# Side-chain swaps in a minibinder against a DUF4287 protein

The starting design is a helical minibinder of 88 residues, modelled with its second helix lying against a DUF4287 domain-containing protein. All structures and binding outcomes here are computer predictions, not measurements.

Target sequence: MFAPPCDRIGNYAENRFDHGMTDAPIKGPASYFPSIEKKYGRPIADWQGIVRAHYPAKHMELVAILKSEHGLGHGHANAIVAHALAEDKV

Starting design: SLRNIIREVIREMGGEVFNAMLEVFELIDKGEYLKAFNIYQRAEINFVRELRRKAKKQGVKASEEELKEIKDKVLKMLWKKVMEIRAQ

Modelled complex:
């Protein structure tokens, strides 16, 4: 049990497990897709195909594959993997 | 100096970020990939924001590229520690 969390802006006291983050909207993984396509010159479908081709590799392995074998930055790899896994687990 | 700011932010937020990363690992294990993504992203944003805030307050010049590079290095180190604990 903790004292009220460090005050930033928002309603953090009621949601202690939200780690004291701001209430500002956080965009989902798909919001990164235009910048990913621009930076690497390949459509998202290609990246998602690579991820799916490595199933049943786990989330962290898929991220590592995109980073080490394909040169993606961590945030970009994370967005691609999170989106593909969420889509395929529905 | 920038090095002092980095140490201060790690001291102040490092444990909180580490705990968020442990939660990210648990959510991934549960298949809650979008929740995990949100928590990790918030940790990144808050860390860079605090670096930027302290740099401005102390008159230390750092470009946004430098701040993001520092964030990447620190978070990579913390994530490595999380992975080591989870491997045990």
């Amino acid at each position: 049990m903790f004292a009220p969390p460090c005050d930033r802006i928002g309603n953090y006291a009621e949601n202690r497990f939200d780690h004291g983050m701001t209430d500002a909207p956080i965009k989902g993984p798909a919001s990164y897709f235009p910048s990913i396509e621009k930076k690497y010159g390949r459509p998202i479908a290609d990246w998602q195909g690579i991820v799916r081709a490595h199933y049943p590799a786990k989330h962290m392995e898929l991220v590592a594959i995109l980073k080490s074998e394909h040169g993606l930055g961590h945030g970009h790899a994370n967005a691609i993997v999170a989106h593909a896994l969420a889509e395929d687990k529905v | 100096s920038l090095r002092n700011i980095i140490r201060e932010v790690i001291r102040e937020m490092g444990g909180e970020v580490f705990n968020a990363m442990l939660e990210v690992f648990e959510l991934i294990d549960k298949g809650e990939y979008l929740k995990a993504f949100n928590i990790y992203q918030r940790a990144e944003i808050n860390f860079v924001r605090e670096l930027r805030r302290k740099a401005k307050k102390q008159g230390v010049k750092a470009s946004e590229e430098e701040l993001k590079e520092i964030k990447d290095k620190v978070l990579k180190m913390l994530w490595k520690k999380v992975m080591e604990i989870r491997a045990q």

On binder helix 2, Phe37 sits in a pocket lined by target Gly28, Pro29, Tyr32, Asn78, Ala79 and Ala82. Binder Tyr33, Leu34 and Tyr40 rest on the surrounding surface, while Gln41 and Arg42 meet the target loop around Ile26. From the other binder helices, Ile28 reaches target His59 and Trp79 reaches target Met60. Each design is made from, and compared with, the best one so far, called the parent sequence.

## Helix 2 along the target loop

Swapping binder Arg42 for tryptophan (Arg42Trp) leaves predicted affinity about the same. The arginine lies against target Met21 and Ile26, whereas the tryptophan finds no lasting partner and the binder repositions. Those arginine contacts appear to be dispensable in this setting, and the parent sequence is kept.

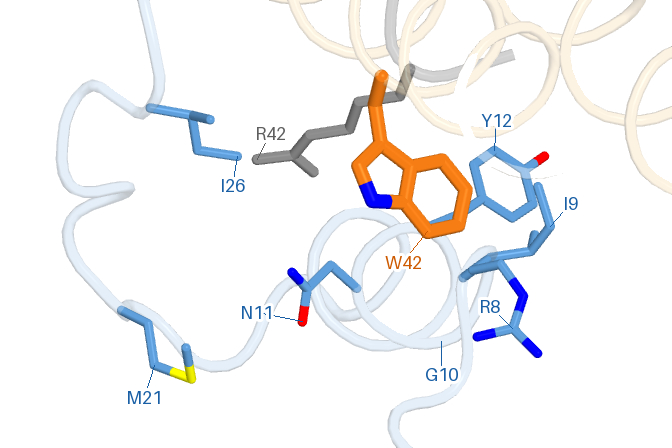
Binder swap Arg42Trp, with the old side chain in gray, the new one in orange and target residues, including Met21 and Ile26, in blue. Dashes in these pictures mark polar contacts in a single prediction; the description keeps to bonds found in a majority of the models.

Gln41Glu in the binder is computed to be favorable. The glutamine touches target Ile26 and Tyr32, hydrogen bonding to Tyr32 and the Lys27 backbone. In an adjusted pose, glutamate keeps all of this and adds a bond to the backbone of target Gly28. A carboxylate accepts hydrogen bonds through both oxygens, which probably suits the loop's backbone NH groups better than an amide does. This design becomes the parent sequence.

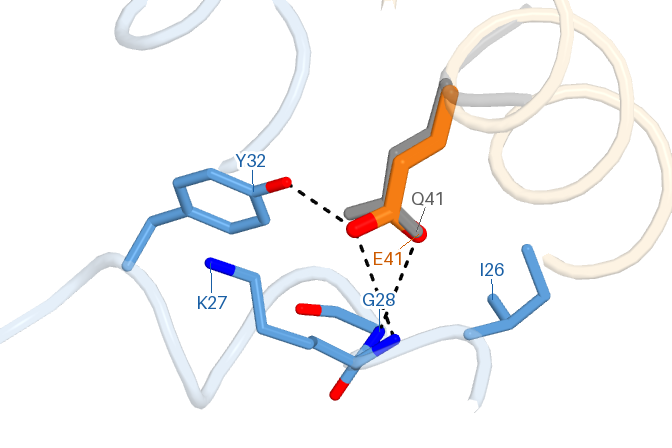
Gln41Glu among target Ile26, Lys27, Gly28 and Tyr32, with the old binder laid onto the new pose.

With binder Arg49His, predicted affinity decreases. In the parent sequence, Arg49 forms a salt bridge with target Asp23 and a hydrogen bond to the backbone of target Thr22. Histidine merely leans on Thr22, and the binder settles differently. Being shorter and mostly neutral, it likely lacks the reach and charge for this acidic spot, so arginine stays.

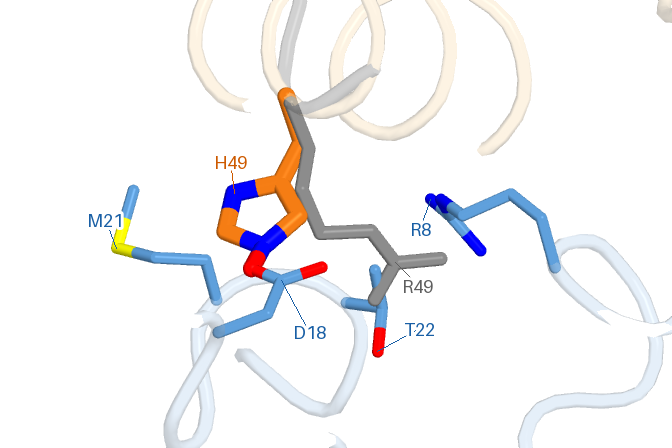
Arg49His near target Met21 and Thr22, with the old binder superposed on the new pose.

## The pocket and its surroundings

The binder swap Phe37Val is expected to reduce affinity sharply. Phenylalanine spans the pocket from target Pro29 and Tyr32 to Ala79 and Ala82, but with valine the binder cannot be placed reliably. Valine is hydrophobic too, yet its short, branched side chain would presumably leave much of that space empty. The swap is dropped.

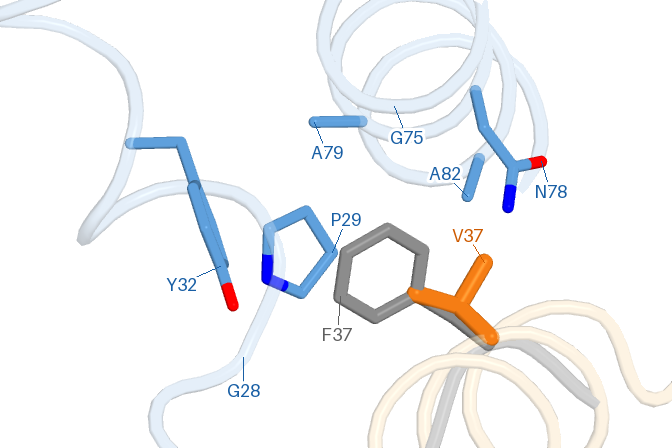
Phe37Val laid onto the earlier pose, with target Pro29, Tyr32, Asn78, Ala79 and Ala82.

Phe37Gln, at the same binder position, is computed to be strongly unfavorable. Again, no dependable arrangement of the complex emerges. Glutamine reaches farther than valine, but it would bury a polar amide among largely nonpolar surfaces, which suggests that length alone cannot replace the ring. The parent sequence retains Phe37.

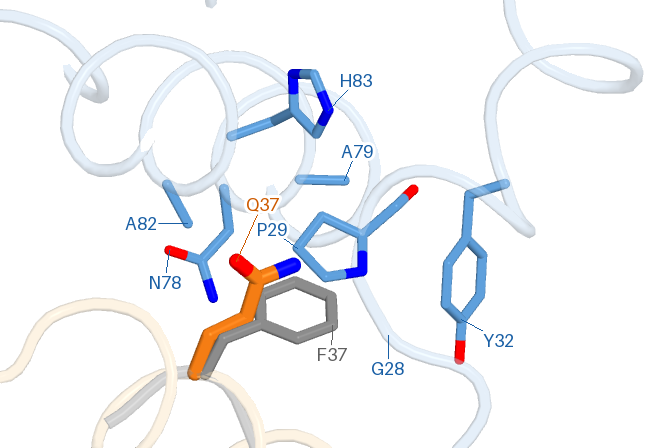
Phe37Gln overlaid on the earlier pose, amid target Pro29, Tyr32, Ala79, Ala82 and His83.

When the binder takes Arg42Met and Ile85Leu together, predicted affinity decreases steeply. Beforehand, Arg42 touches target Ile26, and Ile85, on helix 3, has no persistent partner on the target. Afterward the binding mode is too uncertain to read. These contacts do not explain the loss, particularly as tryptophan is tolerated at position 42 in the starting design. Neither swap can be blamed separately, and neither is kept.

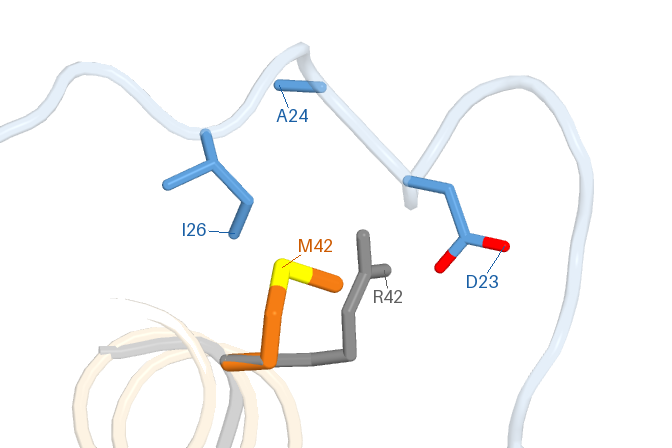
Arg42Met placed on the earlier pose, beside target Asp23, Ala24 and Ile26.

## Helices 1 and 3 at the flank

Ile28Leu, on binder helix 1, is computed to be roughly neutral. Both isomers rest against target His59, although the binder moves. This contact seems to accept either branching pattern in a nonpolar side chain of this size. The parent sequence keeps isoleucine.

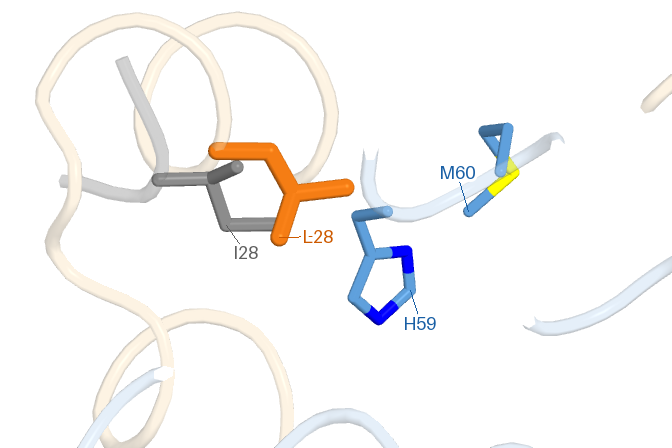
Ile28Leu next to target His59 and Met60.

A design combining Lys76Tyr and Ile85Ala on binder helix 3 is expected to enhance affinity greatly. Lys76 has no regular hold on the target, whereas the tyrosine lies against target Lys67 and His74. Binder position 85 makes no lasting contact in either form. As the complex readjusts, binder Tyr40 reaches target Asn78, and binder Asp72 meets target Gly73 and hydrogen bonds to the His74 backbone.

An aromatic ring offers a broad face to a histidine and to the aliphatic stem of a lysine, so Tyr76 plausibly extends the interface. The swaps arrive together, however, and the gain belongs to the pair. Both enter the parent sequence.

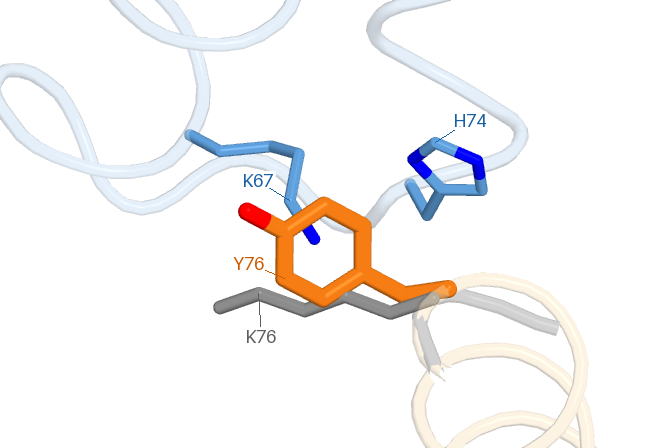
Lys76Tyr with target Lys67 and His74, the old binder laid onto the new pose.

Predicted affinity holds about level with Phe25Asn on binder helix 1. The phenylalanine's contact with target Met60 disappears, as does that of binder Tyr76 with target Lys67. Meanwhile binder Tyr33 gains a hydrogen bond to the backbone of target Val90, and binder Trp79 reaches target Asn78. The gains may offset the losses, or the ring may simply contribute little. The swap is not carried forward.

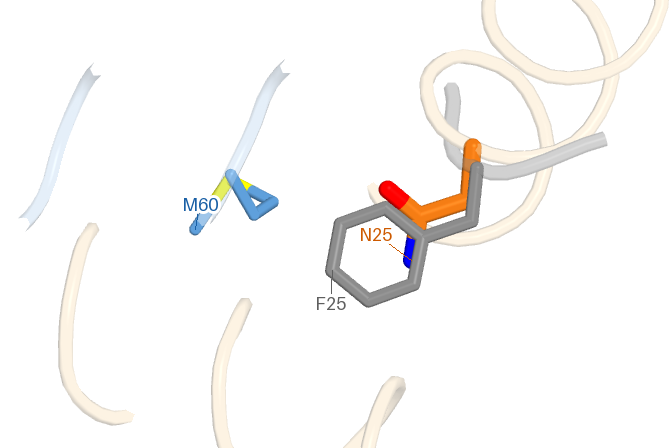
Phe25Asn beside target Met60.

## Across the faces of helices 2 and 3

Together, binder Tyr33Leu and Glu41Trp are computed to be highly unfavorable. In the parent sequence, Tyr33 covers target His59, Leu85, Ala86 and Lys89, while Glu41 hydrogen bonds to target Tyr32 and the Lys27 and Gly28 backbone. The variant has no trustworthy placement. Leucine offers less surface, and a bulky indole cannot stand in for a carboxylate as an acceptor, so either swap or both could be responsible. Both are discarded.

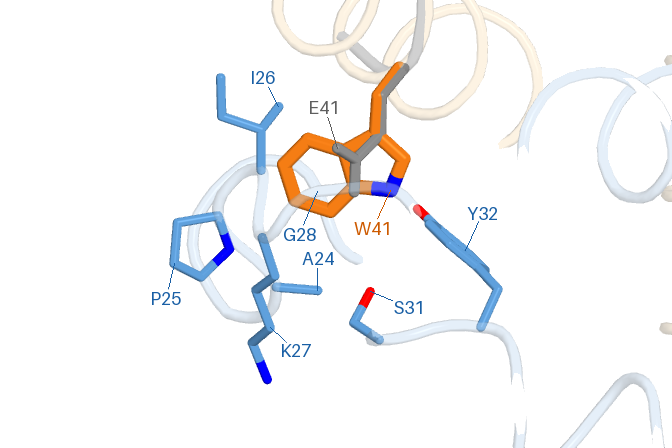
Glu41Trp set onto the earlier pose, near target Ile26, Lys27, Gly28 and Tyr32.

With Lys71Ala on binder helix 3, predicted affinity increases. The lysine only grazes target Gly75, and alanine makes no consistent contact. Elsewhere, binder Trp79 takes over from binder Tyr40 against target Asn78, and binder Asp72 leaves target Gly73. These small exchanges do not clearly account for the gain. Alanine may help by favoring the helix or by removing a flexible, charged chain from the rim. The swap joins the parent sequence.

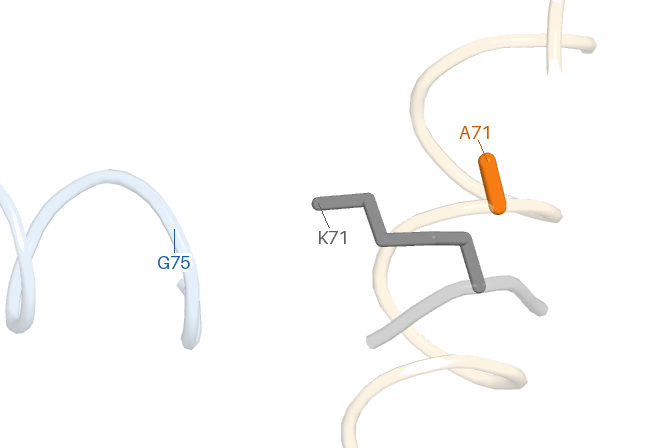
Lys71Ala with target Gly75.

Binder Tyr40Asn is expected to reduce affinity by a wide margin. Tyrosine lies over target His74 and Gly75, while asparagine just brushes target Asn78. The binder reseats, with its Tyr33 moving from target His59 to Val90, its Glu41 losing some contact with target Lys27, and its Arg49 settling against target Asp23. Glycine leaves the target backbone exposed, and a flat ring probably covers that patch in a way a small amide cannot. Tyr40 stays.

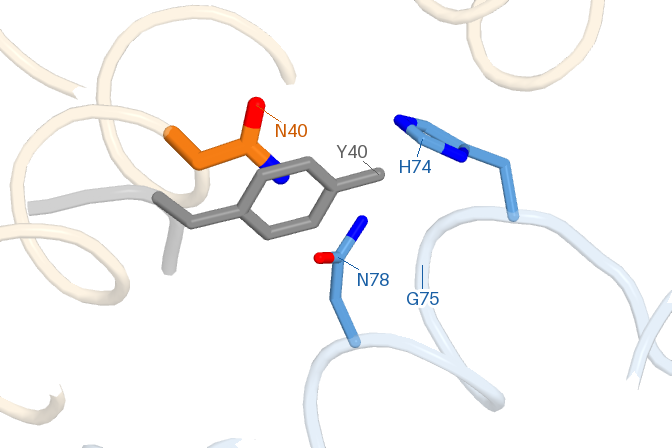
Tyr40Asn with target His74, Gly75 and Asn78.

Asn46Glu in the binder makes little difference to predicted affinity. The asparagine has no stable partner, whereas glutamate touches target Phe17, and a salt bridge appears between binder Glu16 and target Arg16. Such outlying contacts may be too exposed to water to add much. The parent sequence is unchanged.

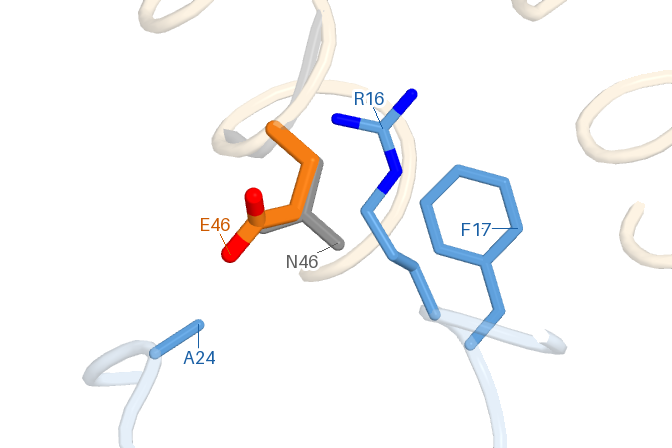
Asn46Glu near target Arg16, Phe17 and Ala24, with the old binder overlaid on the new pose.

Pairing binder Ile45Ser with Tyr76Leu brings a large decrease in predicted affinity. Ile45 skims target Ala24, Pro25 and Ile26, and serine gives up even that. Leucine at 76 only glances off target Met60, Lys67 and His74, where tyrosine rests against the latter two. In the altered pose, binder Phe25, Asn38 and Tyr40 part from target Met60, Ile26 and Gly75, respectively, though Tyr40 gains a hydrogen bond to target His74. Looser packing across the interface is a likely cause, but the share of each swap is unknown. Neither is adopted.

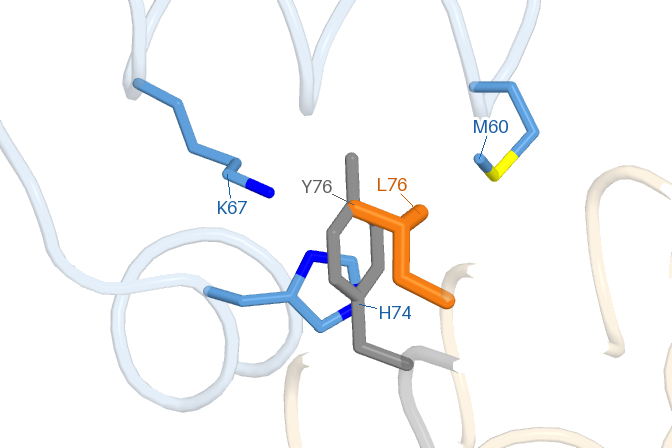
Tyr76Leu with target Met60, Lys67 and His74.

## Around target Pro29

The binder swap Phe37Leu is computed to be unfavorable. Leucine touches the same pocket residues as phenylalanine, but nearby binder Glu41 loses its bonds to the backbone of target Lys27 and Gly28 and turns to target Ser31. A new hydrogen bond from binder Glu44 to target Tyr32 and renewed contact between binder Asp72 and target Gly73 apparently do not compensate. The penalty is milder than for valine or glutamine, albeit in a different parent sequence. All three results fit a pocket that prefers a large, flat, nonpolar group, and Phe37 is retained.

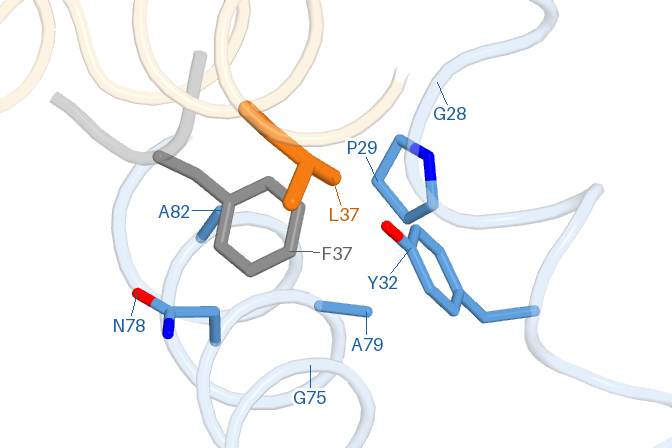
Phe37Leu among target Gly28, Pro29, Tyr32, Asn78, Ala79 and Ala82.

A design with binder Leu34Ala and Glu69Phe is expected to reduce affinity. Leu34 sits against target Pro29 and Ala86, while alanine keeps only a faint contact with Ala86. Glu69 forms a salt bridge with target Lys39, and phenylalanine finds nothing in its place. The cost could come from lost hydrophobic cover, the lost charge pair or both, and the swaps are set aside.

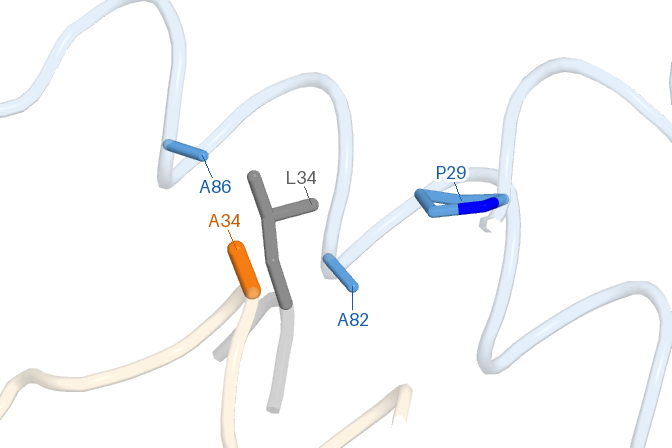
Leu34Ala with target Pro29, Ala82 and Ala86.

## The whole interface

The best design carries Gln41Glu, Lys71Ala, Lys76Tyr and Ile85Ala. Its predicted affinity is far higher than that of the starting design, and its interface is modelled with confidence.

Final design: SLRNIIREVIREMGGEVFNAMLEVFELIDKGEYLKAFNIYERAEINFVRELRRKAKKQGVKASEEELKEIADKVLYMLWKKVMEARAQ

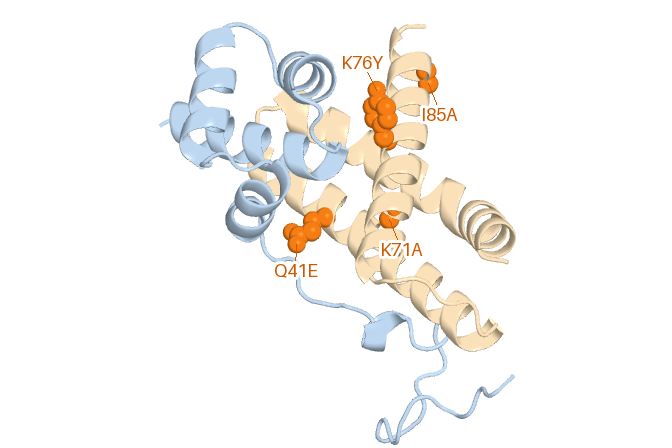
The final complex, with the target in pale blue, the binder in pale orange and side chains that differ from the start as orange spheres.

Against this target, the predictions favor a helix that presents binder Phe37 to the pocket between target Pro29, Tyr32 and Ala82, and binder Tyr40 to target His74 and Gly75. Beside these rings they favor well-matched polar groups: a carboxylate at binder position 41 for target Tyr32 and the Lys27 and Gly28 backbone, and arginine over histidine at binder position 49, near target Asp23.

On binder helix 3, alanine is preferred to lysine at 71. Tyrosine at 76, facing target Lys67 and His74, also looks valuable, though its support comes only from paired swaps, as does that for binder Leu34, Ile45, Glu69 and Ala85.

The predictions argue against smaller or polar replacements for the rings at binder positions 37 and 40, and against the combinations Tyr33Leu with Glu41Trp and Arg42Met with Ile85Leu. Binder positions 25, 28, 42 and 46 each tolerate the single swap tried there, making them the likeliest places to vary while the aromatic center and the hydrogen bonds to the target loop are preserved.